The target is a tail fiber assembly protein from Enterobacteriaceae.

Its sequence is: MTTYFSATTRGFYPDAFKSDYDAAGTWPADAIEVTDAQWKEYTGAAPDGKQLGSDSSGAPVWVDIPSLPSDVLYEQELNEINSDYEKDISDLVLKYSRAGLFDDGTEASKKAELFSALQARQTKYTSDLNELDIKYGA

The starting design, an 84-residue minibinder, is: SDYKFVRATVRFKAKRRFRVASYKVFDENGKEIEVGGNAAIPSDPDVPSGFNVYTDALDVRYTLIFQVPASAKSIRLEFEIEEQ

The site runs from the target's aromatic Phe17 and Tyr21, past its strand at Lys50 to Leu52, to its acidic Glu80 and Asp84. All structures and binding effects here come from computation, not measurement. Each step mutates the working design, the best so far, and residues are the binder's unless marked as the target's.

## Step 1: R7Q

Would R7Q outcompete the starting design? Plausibly not; they are predicted to be evenly matched. Arg7, on strand 1, forms a salt bridge with target Asp20, whereas Gln7 has no lasting partner. The bridge seems dispensable here, but with nothing gained, Arg7 stays.

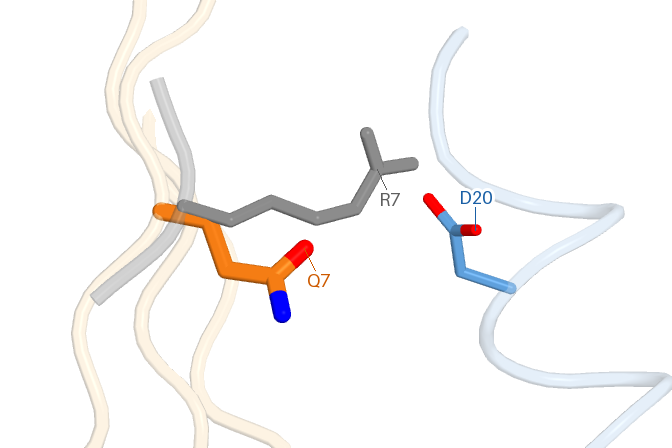
R7Q beside target Asp20, with the old side chain gray, the new one orange and the target blue. These views use one predicted model apiece and draw its polar contacts as dashes; the text follows the consensus of the predictions, so the two can differ.

## Step 2: G50Y

Where does G50Y stand against the working design? Behind it, in predicted binding. Loop residue Gly50 grazes target Thr9, Arg10 and Gly11. Tyrosine keeps none of these contacts, and Ser49 loses its hydrogen bond to target Tyr13, suggesting too little room for a ring.

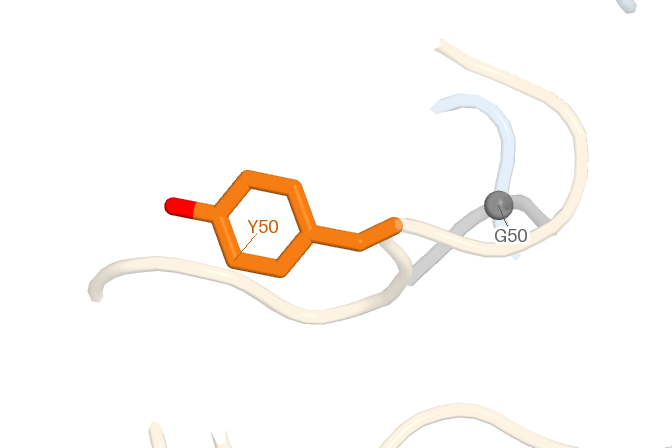
G50Y, with the old binder laid onto the new pose.

## Step 3: Q67E/E83I

Does Q67E/E83I help, hurt or do neither? Neither, by prediction. On strand 4, Gln67 rests against target Phe17, while Glu67 only brushes target Met1. Position 83, on strand 5, makes no stable contact either way. The pair is dropped.

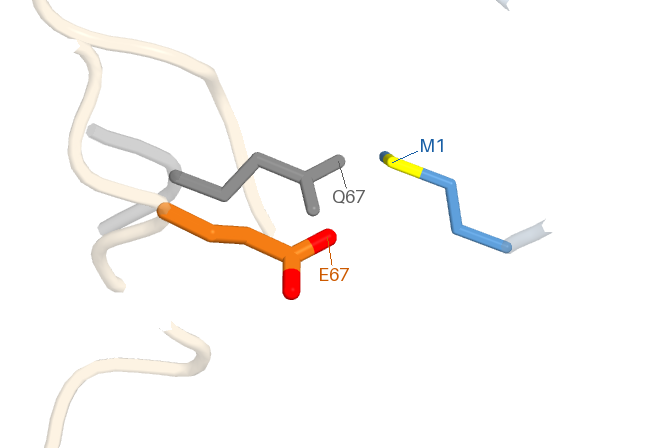
Q67E near target Met1, with the old binder overlaid.

## Step 4: A40F/N52F

Is A40F/N52F neutral for binding? No, it is predicted to be detrimental. Ala40, on strand 3, hydrogen-bonds through its backbone to target Tyr21. Loop residue Asn52 bonds to the target backbone at Gly44 and Leu52 and lies against target Trp62. The variant cannot be placed reliably, so contacts cannot assign the blame.

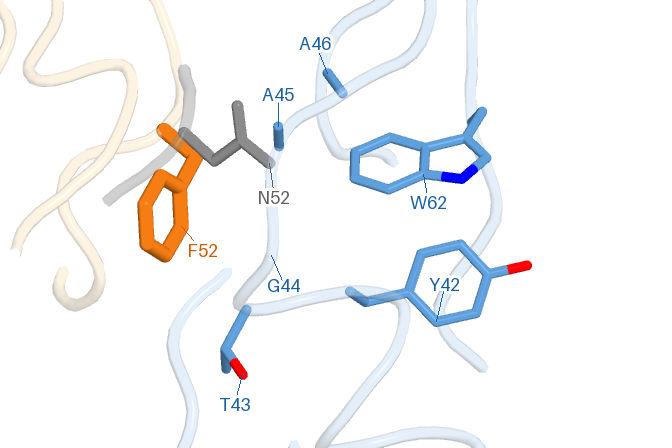
N52F among target Tyr42, Thr43, Gly44, Ala45, Ala46 and Trp62.

## Step 5: R19Y

With R19Y, would the binder hold on more firmly? No, it is expected to hold less firmly. Both residues hydrogen-bond from strand 2 to the backbone of target Lys50, so the contacts leave the loss unexplained.

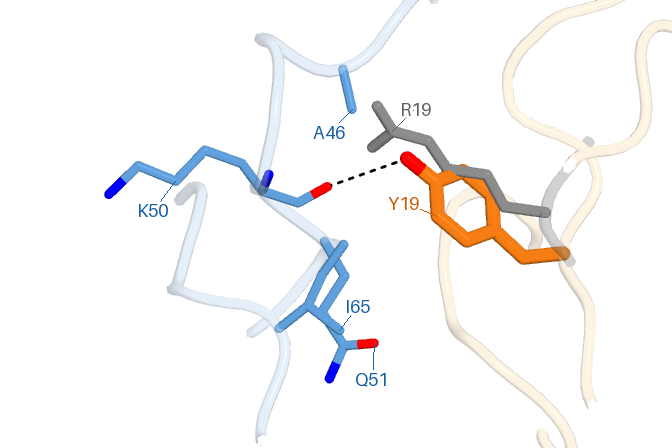
R19Y near target Ala46, Lys50, Gln51 and Ile65.

## Step 6: S49G

Would S49G outcompete the working design? Yes, the prediction is that it would. Serine's hydrogen bond to target Tyr13 gives way to a backbone-to-backbone bond with target Thr9. Asn38 gains a backbone bond to target Trp39, and Pro42 and Pro45 meet target Thr26. Glycine's flexibility may let the loop settle better. S49G is carried forward.

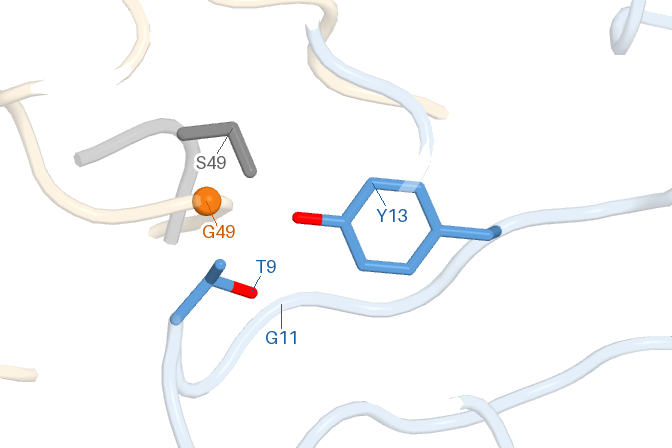
S49G beside target Thr9, Gly11 and Tyr13.

## Step 7: A39Y/I41W

Where does A39Y/I41W stand? It is predicted to trail the working design. On strand 3, Ala39 touches target Pro14 and Phe17, while Tyr39 spreads to target Met1, Thr3, Phe12 and Trp39, among others. However, Trp41 only skims target Tyr21, where Ile41 sits snugly, and Arg7 loses its salt bridge. Broader contact need not mean better fit.

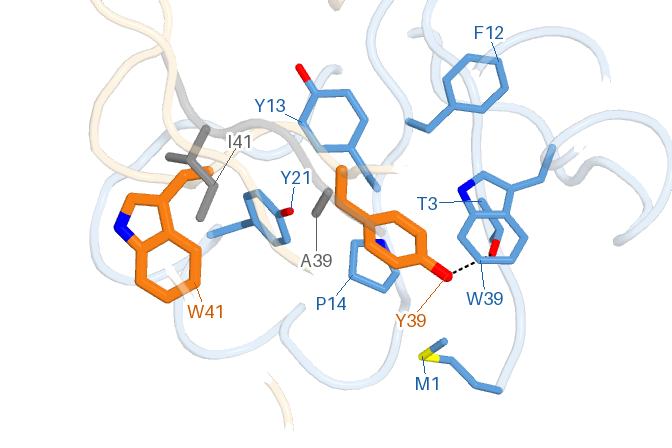
A39Y/I41W with target residues including Phe12, Pro14, Tyr21 and Trp39.

## Step 8: F5L/G49W

Does F5L/G49W help, hurt or change nothing? It hurts predicted binding. Phe5, on strand 1, leans on target Phe17; Leu5 meets target Asp20 instead. Trp49 touches target Thr9 without glycine's backbone bond, and the binder shifts. Losing either the aromatic pairing or that bond could be responsible.

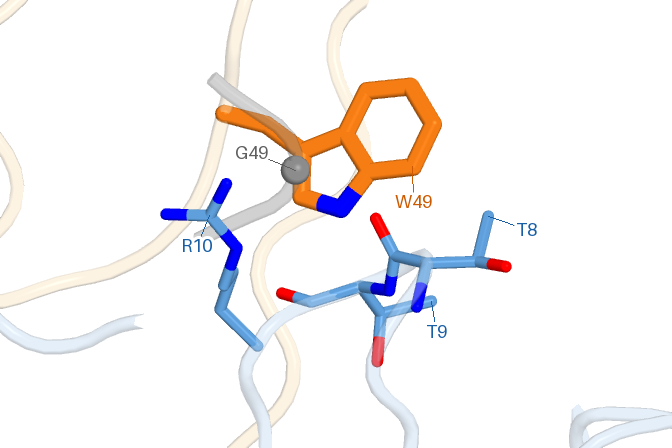
G49W near target Thr8, Thr9 and Arg10, with the old binder overlaid.

## Step 9: P48M/G50E

Is P48M/G50E neutral? No, it is predicted to be highly detrimental. Met48, like proline, only grazes target Thr9. Glu50 gains a salt bridge with target Arg10, but strand 3 loses contacts with target Trp39, Phe17 and Asp20. As in step 2, a side chain at position 50 may disturb the loop, though losing proline could also matter.

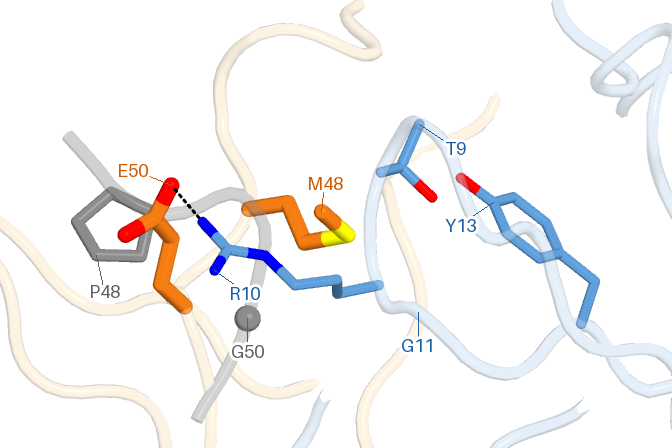
P48M/G50E near target Thr9, Arg10, Gly11 and Tyr13, with the old binder overlaid.

## Step 10: R7N

Would R7N give a firmer hold? No, the modelled hold is weaker. Asn7 loses the bridge to target Asp20, and contacts with target Pro14 and Thr26 lapse elsewhere. Since glutamine is tolerated in the starting design, the bridge alone may not explain this.

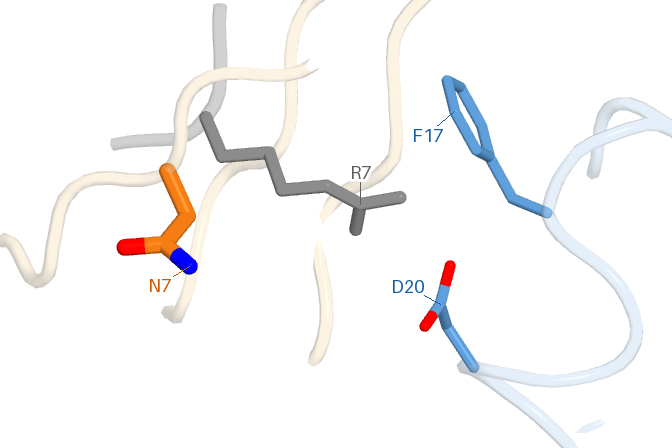
R7N beside target Phe17 and Asp20.

## Step 11: A39S/P45S

Would A39S/P45S outcompete the working design? No, it is expected to lose. Ser39 trades alanine's packing against target Pro14 and Phe17 for a hydrogen bond to the backbone of target Phe12. Loop residue Ser45 loses proline's contact with target Thr26. The new bond apparently cannot repay the lost packing.

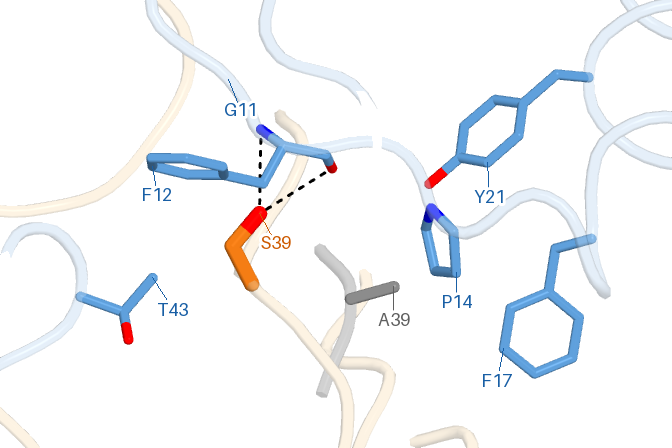
A39S with target residues including Phe12, Pro14 and Phe17.

## Step 12: I41T

Where does I41T stand? Behind the working design, by prediction. Ile41 lies against target Asp20 and Tyr21, whereas Thr41 just reaches target Tyr13. The binder shifts and Ala39 loses its packing, suggesting that the larger, nonpolar isoleucine anchors strand 3.

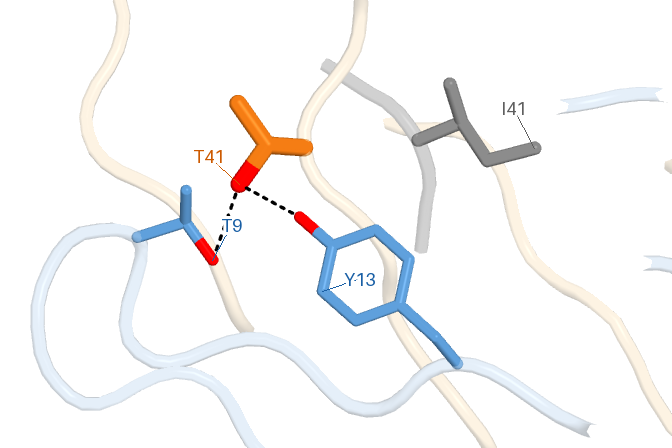
I41T near target Thr9 and Tyr13, with the old binder overlaid.

## Step 13: R7L/T9P

Does R7L/T9P help, hurt or do neither? It helps predicted binding. Leu7 exchanges the bridge to target Asp20 for packing against target Phe17, a natural partner for a nonpolar side chain. Position 9, also on strand 1, has no lasting contact before or after. Glu34 now meets target Lys40, and Asn38 bonds to the backbone of target Thr43. Both mutations are kept, with the credit undivided.

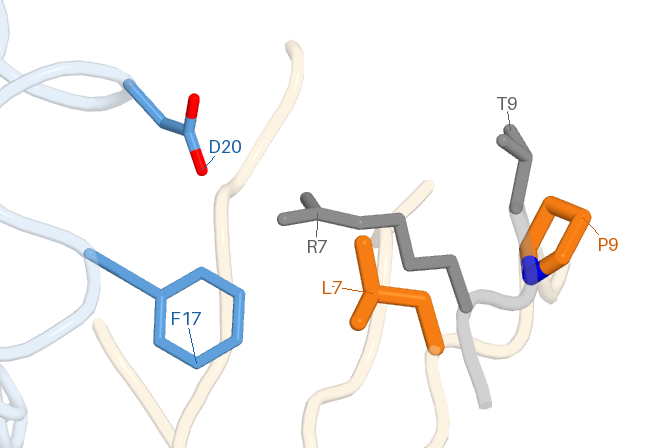
R7L/T9P with target Phe17 and Asp20.

## Step 14: Q67M/Q84I

Is Q67M/Q84I neutral? No, it is predicted to be beneficial. Gln67 by now rests against target Trp39, as does Met67, whose nonpolar chain may suit the ring better. Terminal Ile84 loses glutamine's bond to the backbone of target Pro66 and only brushes target Leu68 and nearby residues. Neither mutation is tested alone, and both join the working design.

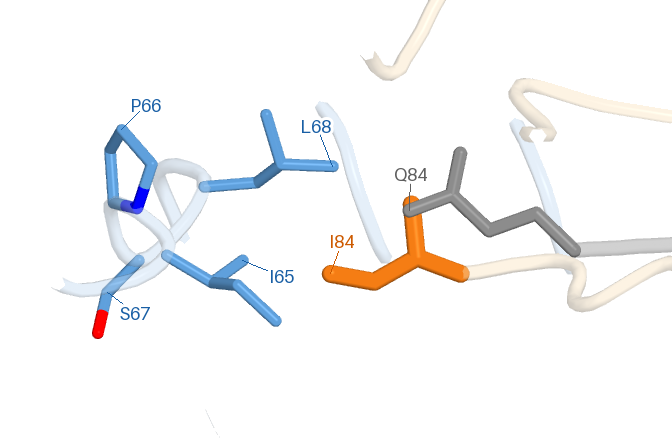
Q84I near target Ile65, Pro66, Ser67 and Leu68.

## Step 15: L7P

With L7P, would the binder grip more firmly? No, less firmly, by prediction. Pro7 loses leucine's contact with target Phe17. Proline also lacks a backbone NH, which may unsettle the strand.

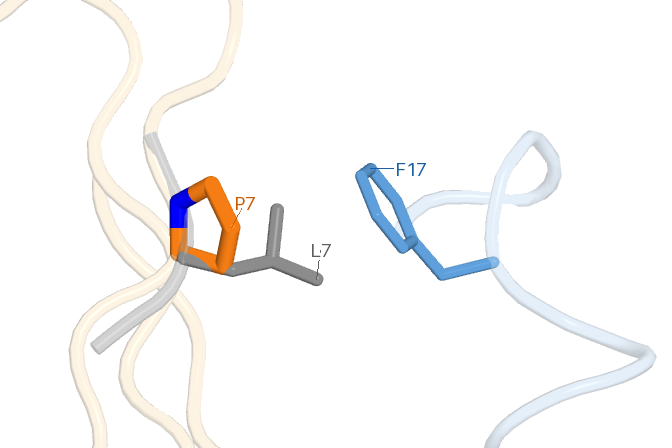
L7P beside target Phe17.

## Step 16: N38I/A39S

Would N38I/A39S outcompete the working design? No, it is predicted to lose. On strand 3, Ile38 keeps the backbone bonds to target Trp39 and Thr43 but lacks asparagine's side-chain bond to the latter. Ser39 still touches target Pro14 and adds bonds to target Phe12 and Trp39. The cost may lie in the missing bond or in burying a hydroxyl.

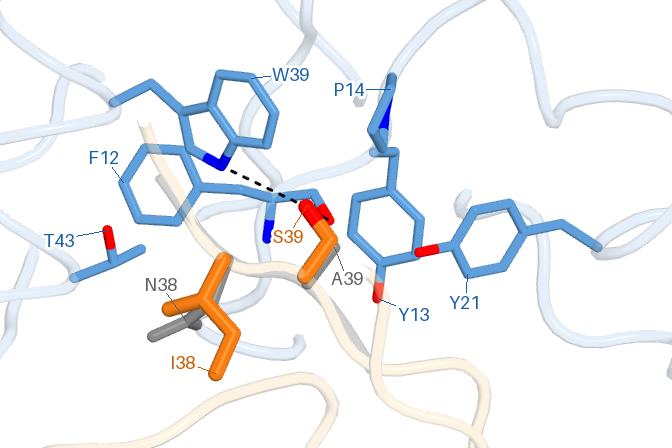
N38I/A39S with target residues including Phe12, Pro14, Trp39 and Thr43.

## Step 17: I41Q

Where does I41Q stand? Far behind the working design in predicted binding. Polar Gln41 loses isoleucine's contact with target Tyr21, the binder moves, and Phe5 and Leu7 leave target Phe17. This again suggests a nonpolar anchor.

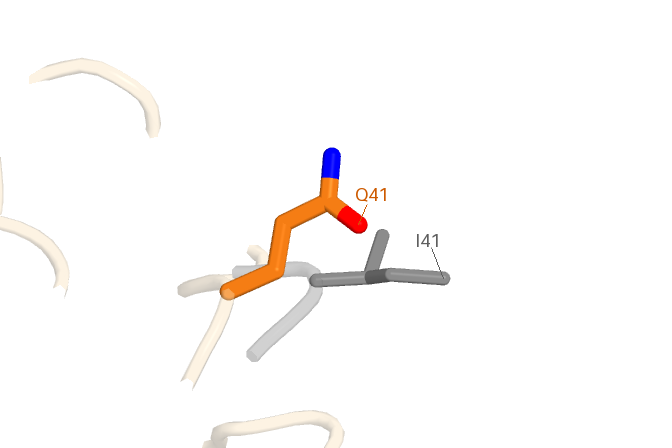
I41Q, with the old binder laid onto the new pose.

## Step 18: N38I/I65E

Does N38I/I65E help, hurt or change nothing? It is predicted to hurt. Ile38 leaves target Thr43 for target Phe12. On strand 4, Ile65 covers target Phe17, but Glu65 bonds to target Thr26 instead, and the binder shifts. A charge probably suits the aromatic patch poorly, though N38I may contribute.

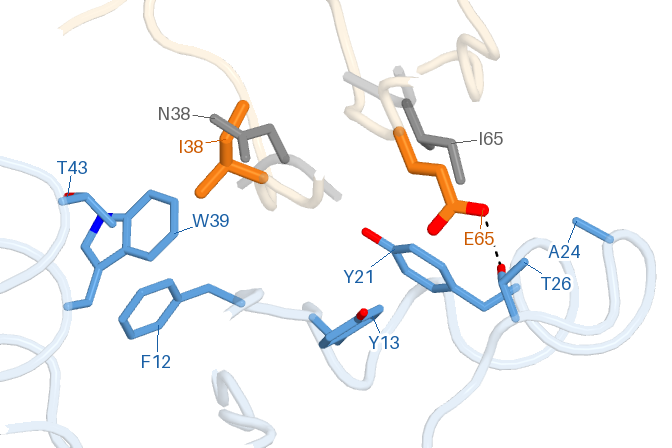
N38I/I65E with target residues including Phe12, Thr26 and Trp39, and the old binder overlaid.

## Step 19: L7I

Is L7I neutral? No, the predicted loss is large. Ile7 fails to keep leucine's contact with target Phe17, while Phe5 leaves target Met1 and Glu34 no longer rests against target Lys40. Isoleucine branches closer to the backbone, so shape seems to matter as well as hydrophobicity.

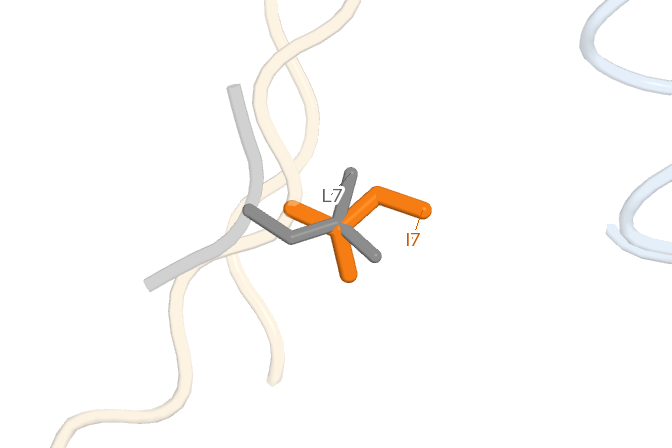
L7I, with the old binder laid onto the new pose.

## What the target wants

The best design comes from step 14, carries R7L/T9P/S49G/Q67M/Q84I, and is predicted to bind far better than the start, with a confidently modelled interface.

Its sequence is: SDYKFVLAPVRFKAKRRFRVASYKVFDENGKEIEVGGNAAIPSDPDVPGGFNVYTDALDVRYTLIFMVPASAKSIRLEFEIEEI

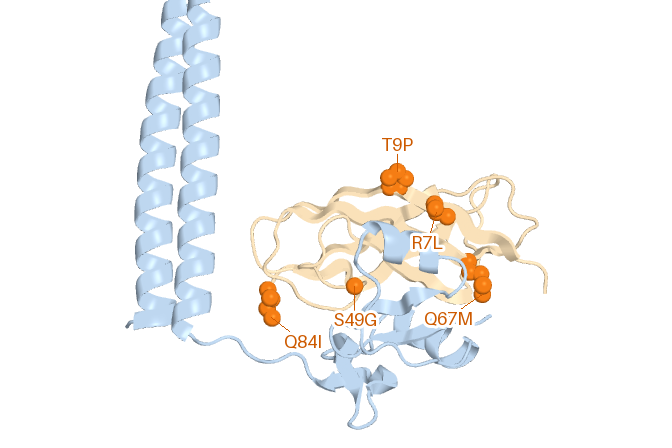
The final complex, with the target pale blue, the binder pale orange and the mutated side chains as orange spheres.

The predictions favor well-fitted nonpolar side chains over the target's rings: Phe5, Leu7 and Ile65 on target Phe17, Ile41 on target Tyr21, Met67 on target Trp39, and small Ala39 on target Pro14. They also favor glycines at positions 49 and 50, beside target Thr9. Around this core, Arg19, Tyr23, Asn38 and Asn52 hydrogen-bond to the target's backbone, while Lys15, Arg16 and Glu34, never mutated here, form salt bridges with target Asp84, Glu80 and Lys40, respectively.

The predictions disfavor polar residues at position 41, isoleucine, proline or asparagine at position 7, tyrosine at position 19, and bulk in the glycine loop.